The surface that the binder covered on the quinol monooxygenase YgiN, from the Telluria group, was built from helices, strands and the loops between them. It offered hydrophobic side chains, charged residues and backbone groups available for hydrogen bonding. The binder was a helical miniprotein of 83 residues.

Target sequence: MLAESTAVPHLLLRHVVLFAFKNDAPADAVDAVVAGFAKLPDAIPGIVGYETGTNVSPEGLNDGYTHCFMLTFSSAEARDDYLNHPAHVRFVKTLASCLERSLVIDYWAQQRPGPEEEQARILASVS

Starting binder sequence: RRRRAGMPTPEEALRLLVEAARRGNPEAIEEVIEEAKEYTPEEKAEFRRLTDRAYRRLRRRGGRDAEVADIVRAALILALPGV

This is the structural model for those sequences.
């Protein structure tokens, strides 16, 4: 019996956003963007993960991009709903005065079973 | 294969945006924004490329042209809100 066979891979959609702000962008405008982005998971259904940070790479290869935001969705429909949500529309308006460039990559995360998931599969197989 | 009637090309959209920004016509700006949201990925990439080039030329000129450039950049961000 192969009851422990897990045939359903988790295909999460990553939505990765990099921001480069104008050289003369006020610090409080940049702070408002960061705070505003952080509120979207509470305002918009379907965001199942949210991570953010600022560049700490020492190599000087960031091409002016300083801020990274990674959202995770369980489906392309959830990502599309996010892009069209009124809270997202309002958030984008706050970017217009201070953003120089953005770079966006969406991809289906290729999941490798984690140690915990692999351990659970192994334990199930010995029962 | 017929193209969508009335839809401006990326080059036409940029020209309309610059004209609307110079006149201070927010309704015309919004119309271009809404139309550009319907662009194919290839049209969006071309629109961004053209708009970035125009932005830099206008900013270099200074004065009113720098203000126009900022309006055009803001419209690009709103039209291509993939963030």
């Amino acid at each position: 019996m192969l009851a422990e066979s897990t045939a359903v891979p988790h295909l999460l959609l990553r939505h990765v956003v990099l921001f480069a702000f104008k050289n003369d962008a006020p610090a409080d405008a940049v702070d408002a963007v960061v705070a505003g982005f952080a509120k979207l998971p509470d305002a918009i259904p379907g965001i199942v993960g949210y991570e953010t940070g600022t560049n700490v790479s020492p190599e000087g290869l960031n091409d002016g991009y300083t801020h990274c935001f990674m959202l995770t969705f369980s489906s392309a429909e959830a990502r599309d709903d996010y892009l069209n949500h009124p809270a997202h529309v309002r958030f984008v308006k706050t970017l217009a005065s201070c953003l120089e460039r953005s770079l966006v990559i969406d991809y289906w995360a290729q999941q490798r079973p984690g140690p915990e998931e692999e351990q659970a599969r192994i334990l199930a197989s010995v029962s | 294969r017929r193209r969508r009637a009335g839809m401006p090309t990326p080059e036409e959209a940029l020209r309309l945006l610059v004209e609307a920004a110079r006149r201070g016509n927010p309704e015309a700006i919004e119309e271009v924004i809404e139309e550009a949201k319907e662009y194919t990925p290839e049209e969006k990439a071309e629109f961004r490329r053209l708009t970035d080039r125009a932005y830099r030329r206008l900013r270099r000129r200074g004065g009113r042209d720098a203000e126009v450039a900022d309006i055009v950049r803001a419209a690009l961000i709103l039209a291509l809100p993939g963030v």

Every structure and outcome described here was computed, and none was measured in an experiment.

At the start, the binder's helix 4 made most of the contacts. Its D70 formed a salt bridge with target K22, its R73 hydrogen-bonded to the backbone of target E100, and its A74, I77 and L78 lay against a patch formed by target K93, A96 and L99. From helix 3, binder R48 hydrogen-bonded to the backbone of target S102. In the binder's tail, P81 rested on target V92, while V83 sat against target V17 and F19 and bonded through its backbone to target H15 and Y82. Each new design was made from the best so far, called the working design, and only improvements were carried forward.

R73E/P81N appeared highly detrimental to predicted binding. The binder could no longer be placed on the target with confidence. Glutamate cannot donate arginine's hydrogen bond to the target E100 backbone, and asparagine lacks the proline ring that lay on target V92, so either replacement may have been responsible.

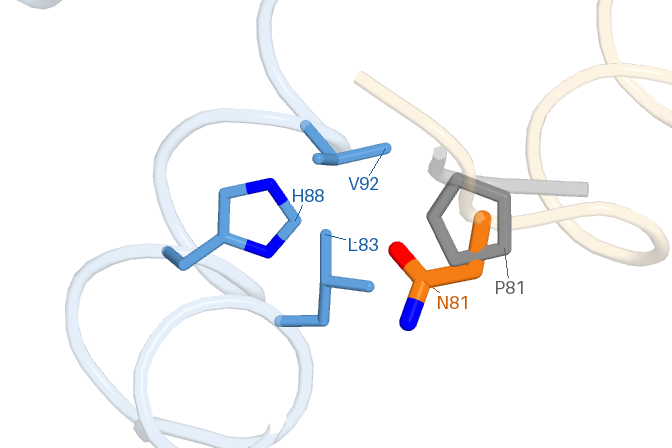
Binder P81N near target L83, H88 and V92, with the old side chain in gray, the new one in orange and target residues in blue. Dashes in these pictures mark polar contacts in a single prediction; the discussion ignores those that don't recur across predictions.

In terms of predicted binding, Y55I made the binder superior to the working design, and it was kept. The tyrosine on helix 3 had only grazed target K22 and E100, and isoleucine made no lasting contact. However, binder R59 gained a salt bridge with target E100, at the price of approaching the positive target K22, and binder R73 settled against that same glutamate. Removing the bulky ring may have given both arginines room.

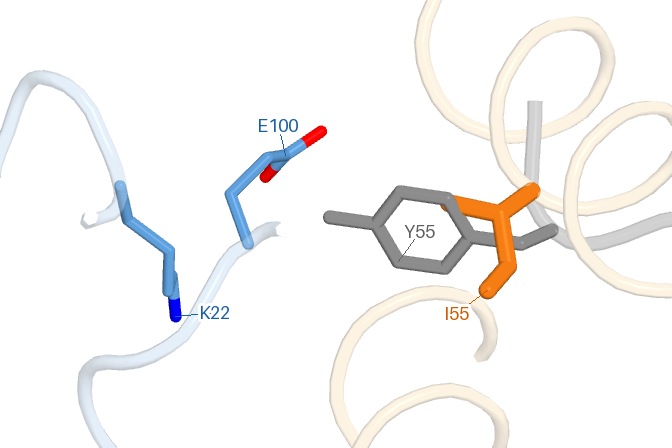
Binder Y55I beside target K22 and E100.

With R73D/A74K in place, predicted binding fell sharply, and no reliable bound arrangement emerged. Aspartate put a negative charge where arginine had paired with target E100, while lysine put a long side chain where alanine had fitted against target A96. Repulsion and crowding were both plausible, but their effects could not be separated.

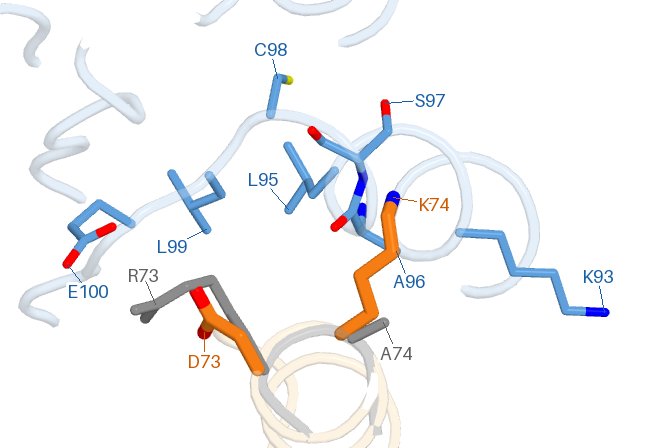
Binder R73D/A74K laid onto the earlier design's pose, near target K93, A96, L99 and E100.

Carrying I55K/D70E, the binder was predicted to bind the target far more readily, and this became the working design. Binder K55 formed a salt bridge with target E100, which isoleucine could not do, and binder E70 preserved the bridge to target K22. Binder R73 also shifted, giving up its hydrogen bond and salt bridge with target E100 to lie against target K22 and bond to the target A96 backbone. The new charge pair was an attractive explanation, although neither replacement was tested alone.

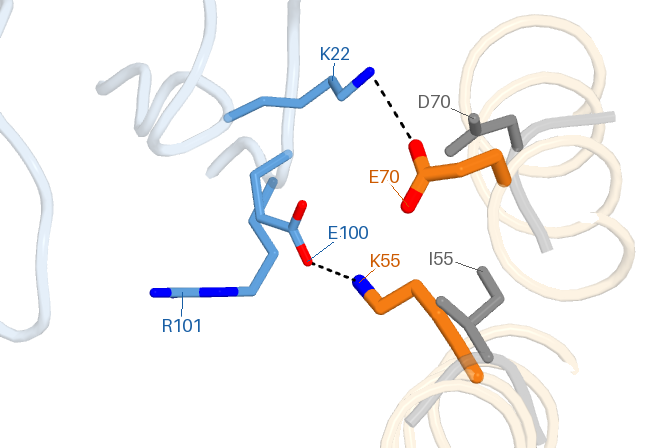
Binder I55K/D70E with target K22, E100 and R101.

R73M appeared harmful to modelled binding. Methionine still lay against target K22 and E100, but it lost arginine's hydrogen bonds to the backbone of target A96 and L99. Those bonds presumably outweighed the cost of holding a positive charge near the target's lysine.

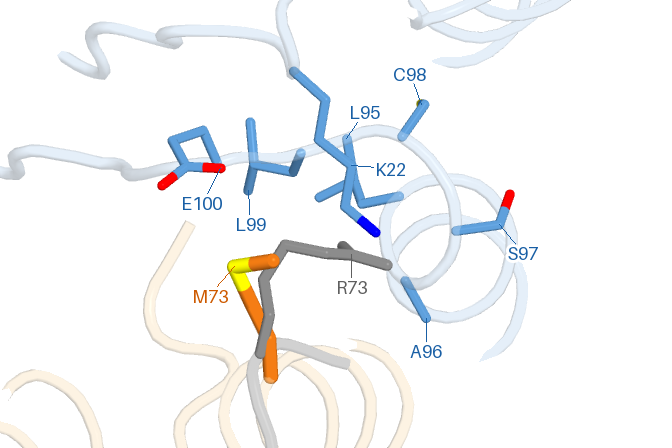
Binder R73M among target K22, A96, L99 and E100.

As for binding the target, P81D was predicted to leave the binder on par with the working design, so it was not adopted. Aspartate rested on target V92 as proline had, suggesting that this contact did not strictly require a ring.

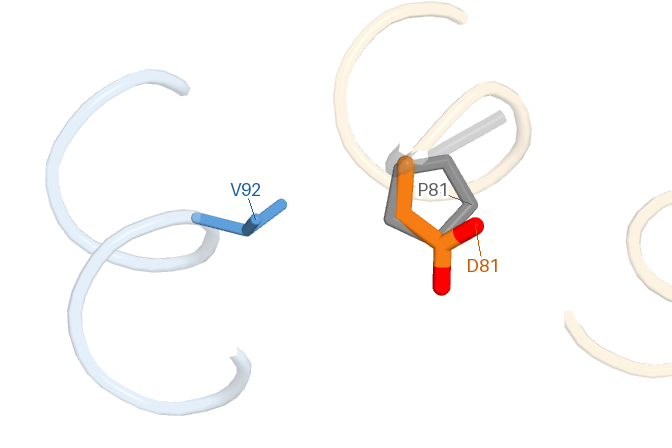
Binder P81D next to target V92.

Once I77E was introduced, computed binding dropped steeply. Isoleucine on helix 4 had nestled against target L95 and L99. Glutamate kept only the latter contact, and binder A74 came away from target A96. A carboxylate is costly to strip of water, which probably made it a poor partner for these leucines.

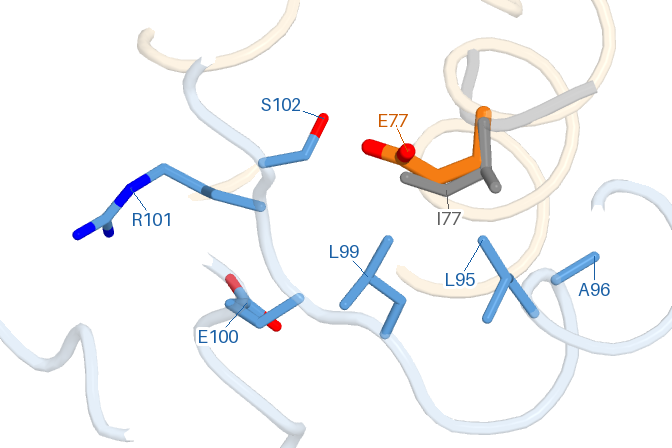
Binder I77E near target L95, A96 and L99.

Given R56E, the binder was expected to bind more readily, and the replacement joined the working design. The arginine on helix 3 had made no stable target contact, and the glutamate sat near the similarly charged target E100, so the contacts did not explain the gain. One possibility was that an acid eased repulsion within a helix already carrying binder K55 and R59.

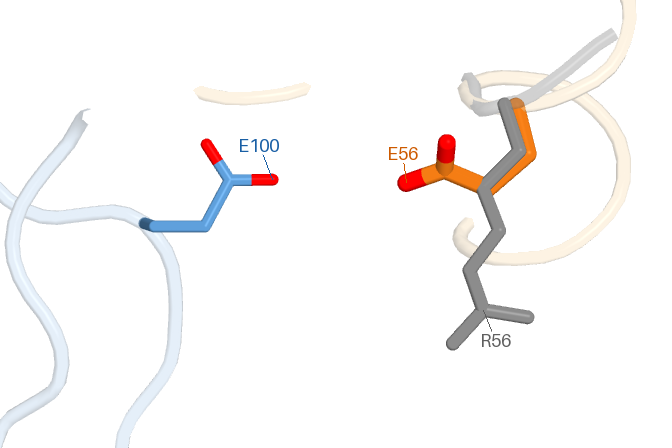
Binder R56E and target E100.

L78R appeared unfavorable for predicted binding. Leucine on helix 4 had touched both target K93 and A96, whereas arginine held only the alanine. Elsewhere, binder I77 picked up target A96, and binder V83 exchanged target V17 for F37 and H88. The hydrocarbon stem of a lysine can serve as a hydrophobic surface, and leucine probably suited it better than another positive side chain did.

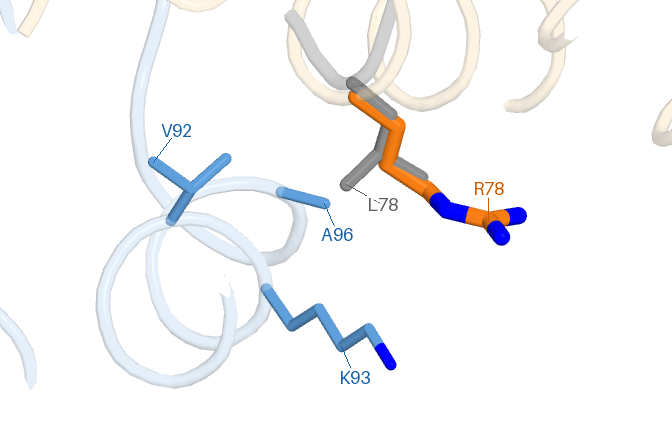
Binder L78R facing target V92, K93 and A96.

In modelled binding, R48I/L78S made the binder far inferior to the working design. Isoleucine could not supply arginine's hydrogen bond to the target S102 backbone, and the small serine lost target K93 and only brushed target A96. Binder I77 gained a contact with that alanine, apparently too little to compensate. Because separate parts of the interface changed together, the share of each remained unknown.

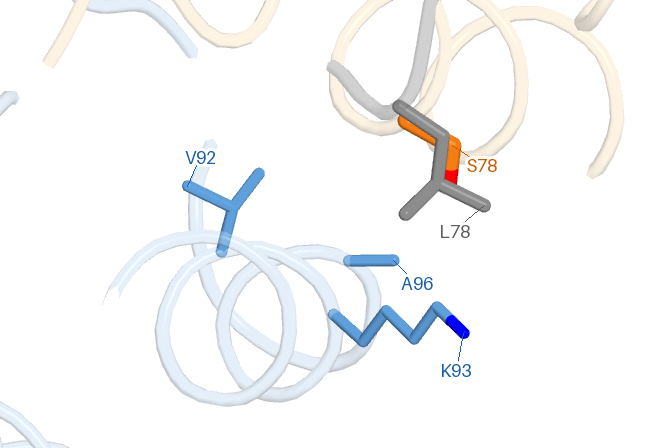
Binder L78S with target V92, K93 and A96.

With P81L in the tail, predicted binding declined. Leucine retained the contact with target V92, and binder I77 added one with target A96, so the contacts gave no clear reason for the decline.

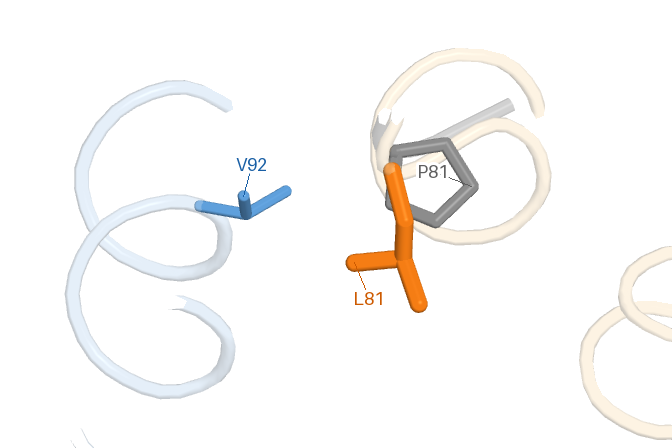
Binder P81L beside target V92.

The G82F design was predicted to bind less readily. The binder's glycine had lightly touched target H15, L83 and V104, whereas phenylalanine leaned on target V104 and bonded through its backbone to target S102. Next door, binder V83 left target V17 and met target F37, H88 and F91. Rearranging that terminal valine may have cost more than the new contacts returned.

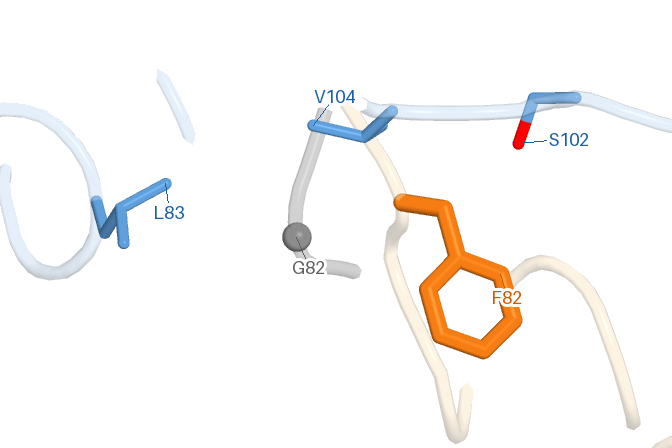
Binder G82F near target L83, S102 and V104.

E70A/L78Y appeared severely damaging to computed binding, and the binder's position on the target became uncertain. Alanine removed the charge that had paired with target K22, and tyrosine brought a large ring to the spot where leucine had fitted against target K93 and A96. Either change, or both, could have unsettled helix 4.

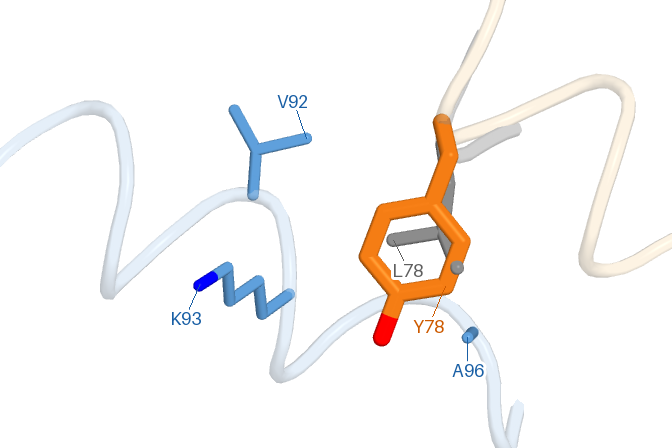
Binder L78Y alongside target V92, K93 and A96.

Judged by predicted binding, P81S left the binder inferior to the working design. Serine still touched target V92, so no lost contact accounted for the result. Proline's rigidity may have helped to order the tail, but that could only be part of the explanation, since aspartate had been tolerated.

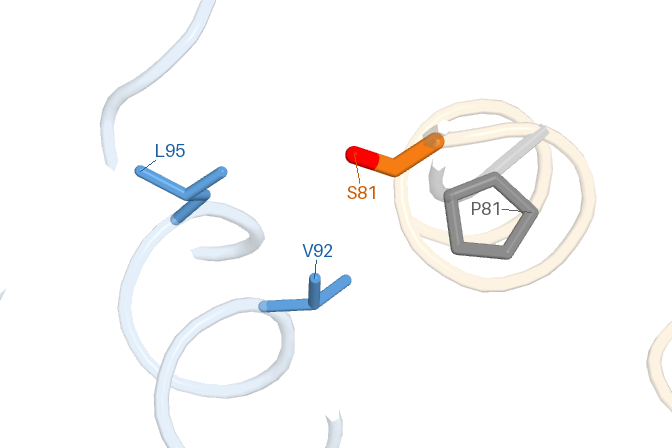
Binder P81S with target V92 and L95.

With G82W in place, modelled binding stayed about level, and the working design kept its glycine. Tryptophan lay against target L83, which glycine had only skimmed, and binder V83 added a backbone hydrogen bond to target H88 without leaving target V17. The contrast with phenylalanine suggested that bulk was acceptable here when the valine stayed seated.

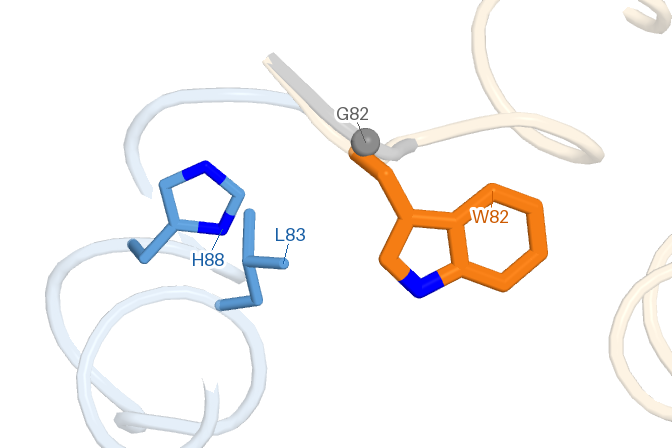
Binder G82W next to target L83 and H88.

Bearing R73Y, the binder was expected to bind much less readily. Tyrosine touched target E100 and hydrogen-bonded to its backbone, but lost arginine's contact with target K22 and its bonds to target A96 and L99. Binder K55 also bonded to the target E100 backbone, while binder I77 slid from target L95 to A96. As with methionine, the likely shortcoming was the absence of arginine's branched tip, which can donate to several backbone carbonyls at once.

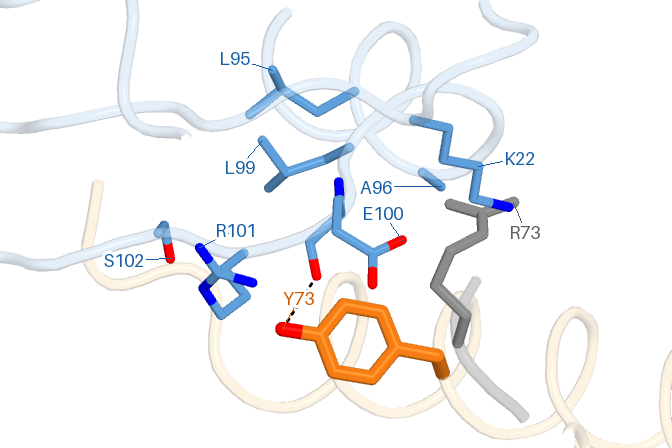
Binder R73Y among target K22, L95, A96, L99 and E100.

E70G appeared detrimental to predicted binding. The salt bridge with target K22 vanished and glycine offered no lasting contact in its place, although binder I77 gained target A96. The missing charge pair was the simplest explanation, and glycine's flexibility may also have loosened helix 4.

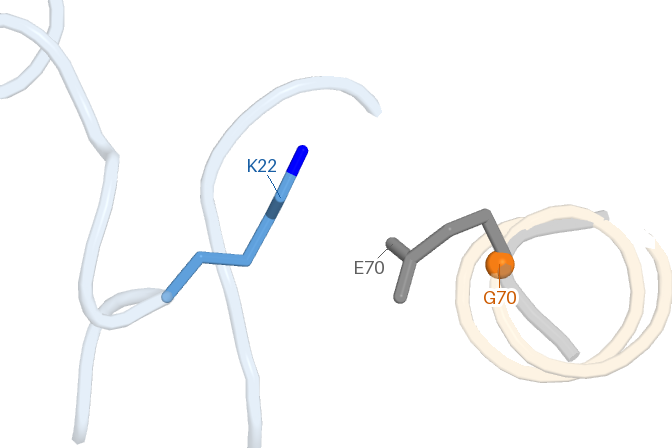
Binder E70G opposite target K22.

In terms of computed binding, V83N put the binder below the working design. Asparagine kept target F19 and Y82, touched target L95 and added hydrogen bonds with target H88 and S102, while binder I77 again reached target A96. Yet valine's contact with target V17 and its backbone bond to target H15 were gone. This largely hydrophobic site seemed to prefer a nonpolar side chain to additional polar bonds.

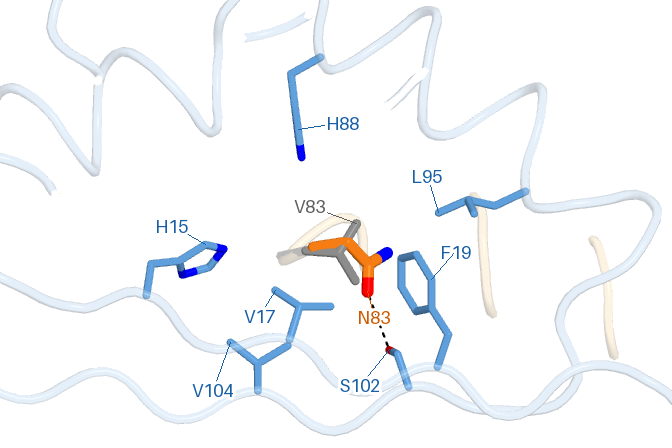
Binder V83N surrounded by target H15, V17, F19, H88, L95 and S102.

After E56D, predicted binding held roughly steady, and the glutamate was retained. Aspartate sat near target E100 just as the longer acid had, suggesting that side-chain length mattered little between the two.

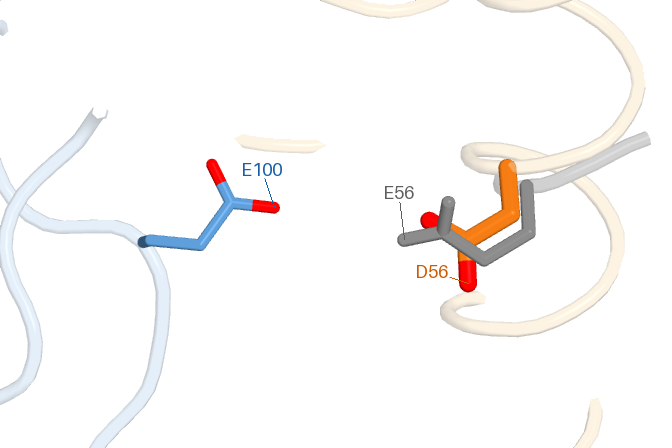
Binder E56D near target E100.

The best design overall carried Y55K/R56E/D70E, with position 55 having passed through isoleucine. It was predicted to bind far better than the starting binder, and its interface was modelled with confidence.

Final binder sequence: RRRRAGMPTPEEALRLLVEAARRGNPEAIEEVIEEAKEYTPEEKAEFRRLTDRAKERLRRRGGRDAEVAEIVRAALILALPGV

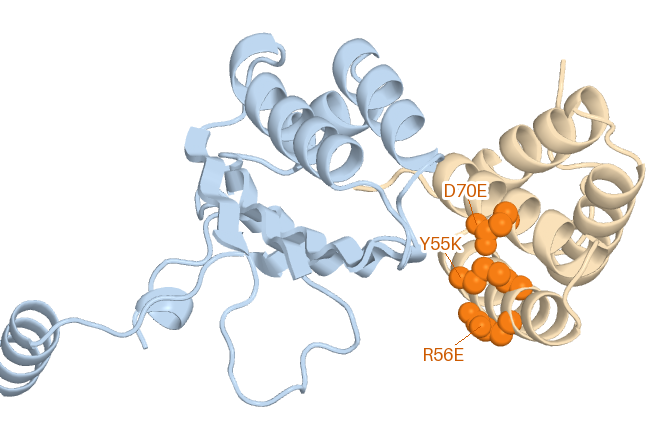
The whole final complex, with the target in pale blue, the binder in pale orange and the side chains of Y55K/R56E/D70E as orange spheres.

Taken together, the predictions favored a binder with a nonpolar face on helix 4, where A74, I77 and L78 covered target L95, A96, L99 and the side of K93. They favored arginine at binder position 73 to hydrogen-bond with the backbone of the target's loop, and valine at binder position 83 to sit against target V17 and F19. Around these, they favored complementary charges, with binder E70 facing target K22 and binder K55 and R59 facing target E100. An acid was also preferred to arginine at binder position 56, for reasons the contacts left open. Binder R48 supplied a hydrogen bond to the target S102 backbone, although its contribution, like those of binder R59 and A74, was never isolated.

The changes to avoid in the binder, by the same predictions, were replacing R73, putting glutamate at 77 or arginine at 78, removing the acid at 70 and swapping the terminal valine for a polar asparagine. Nothing tried at binder positions 81 and 82 improved on proline and glycine, and only aspartate and tryptophan, respectively, matched them.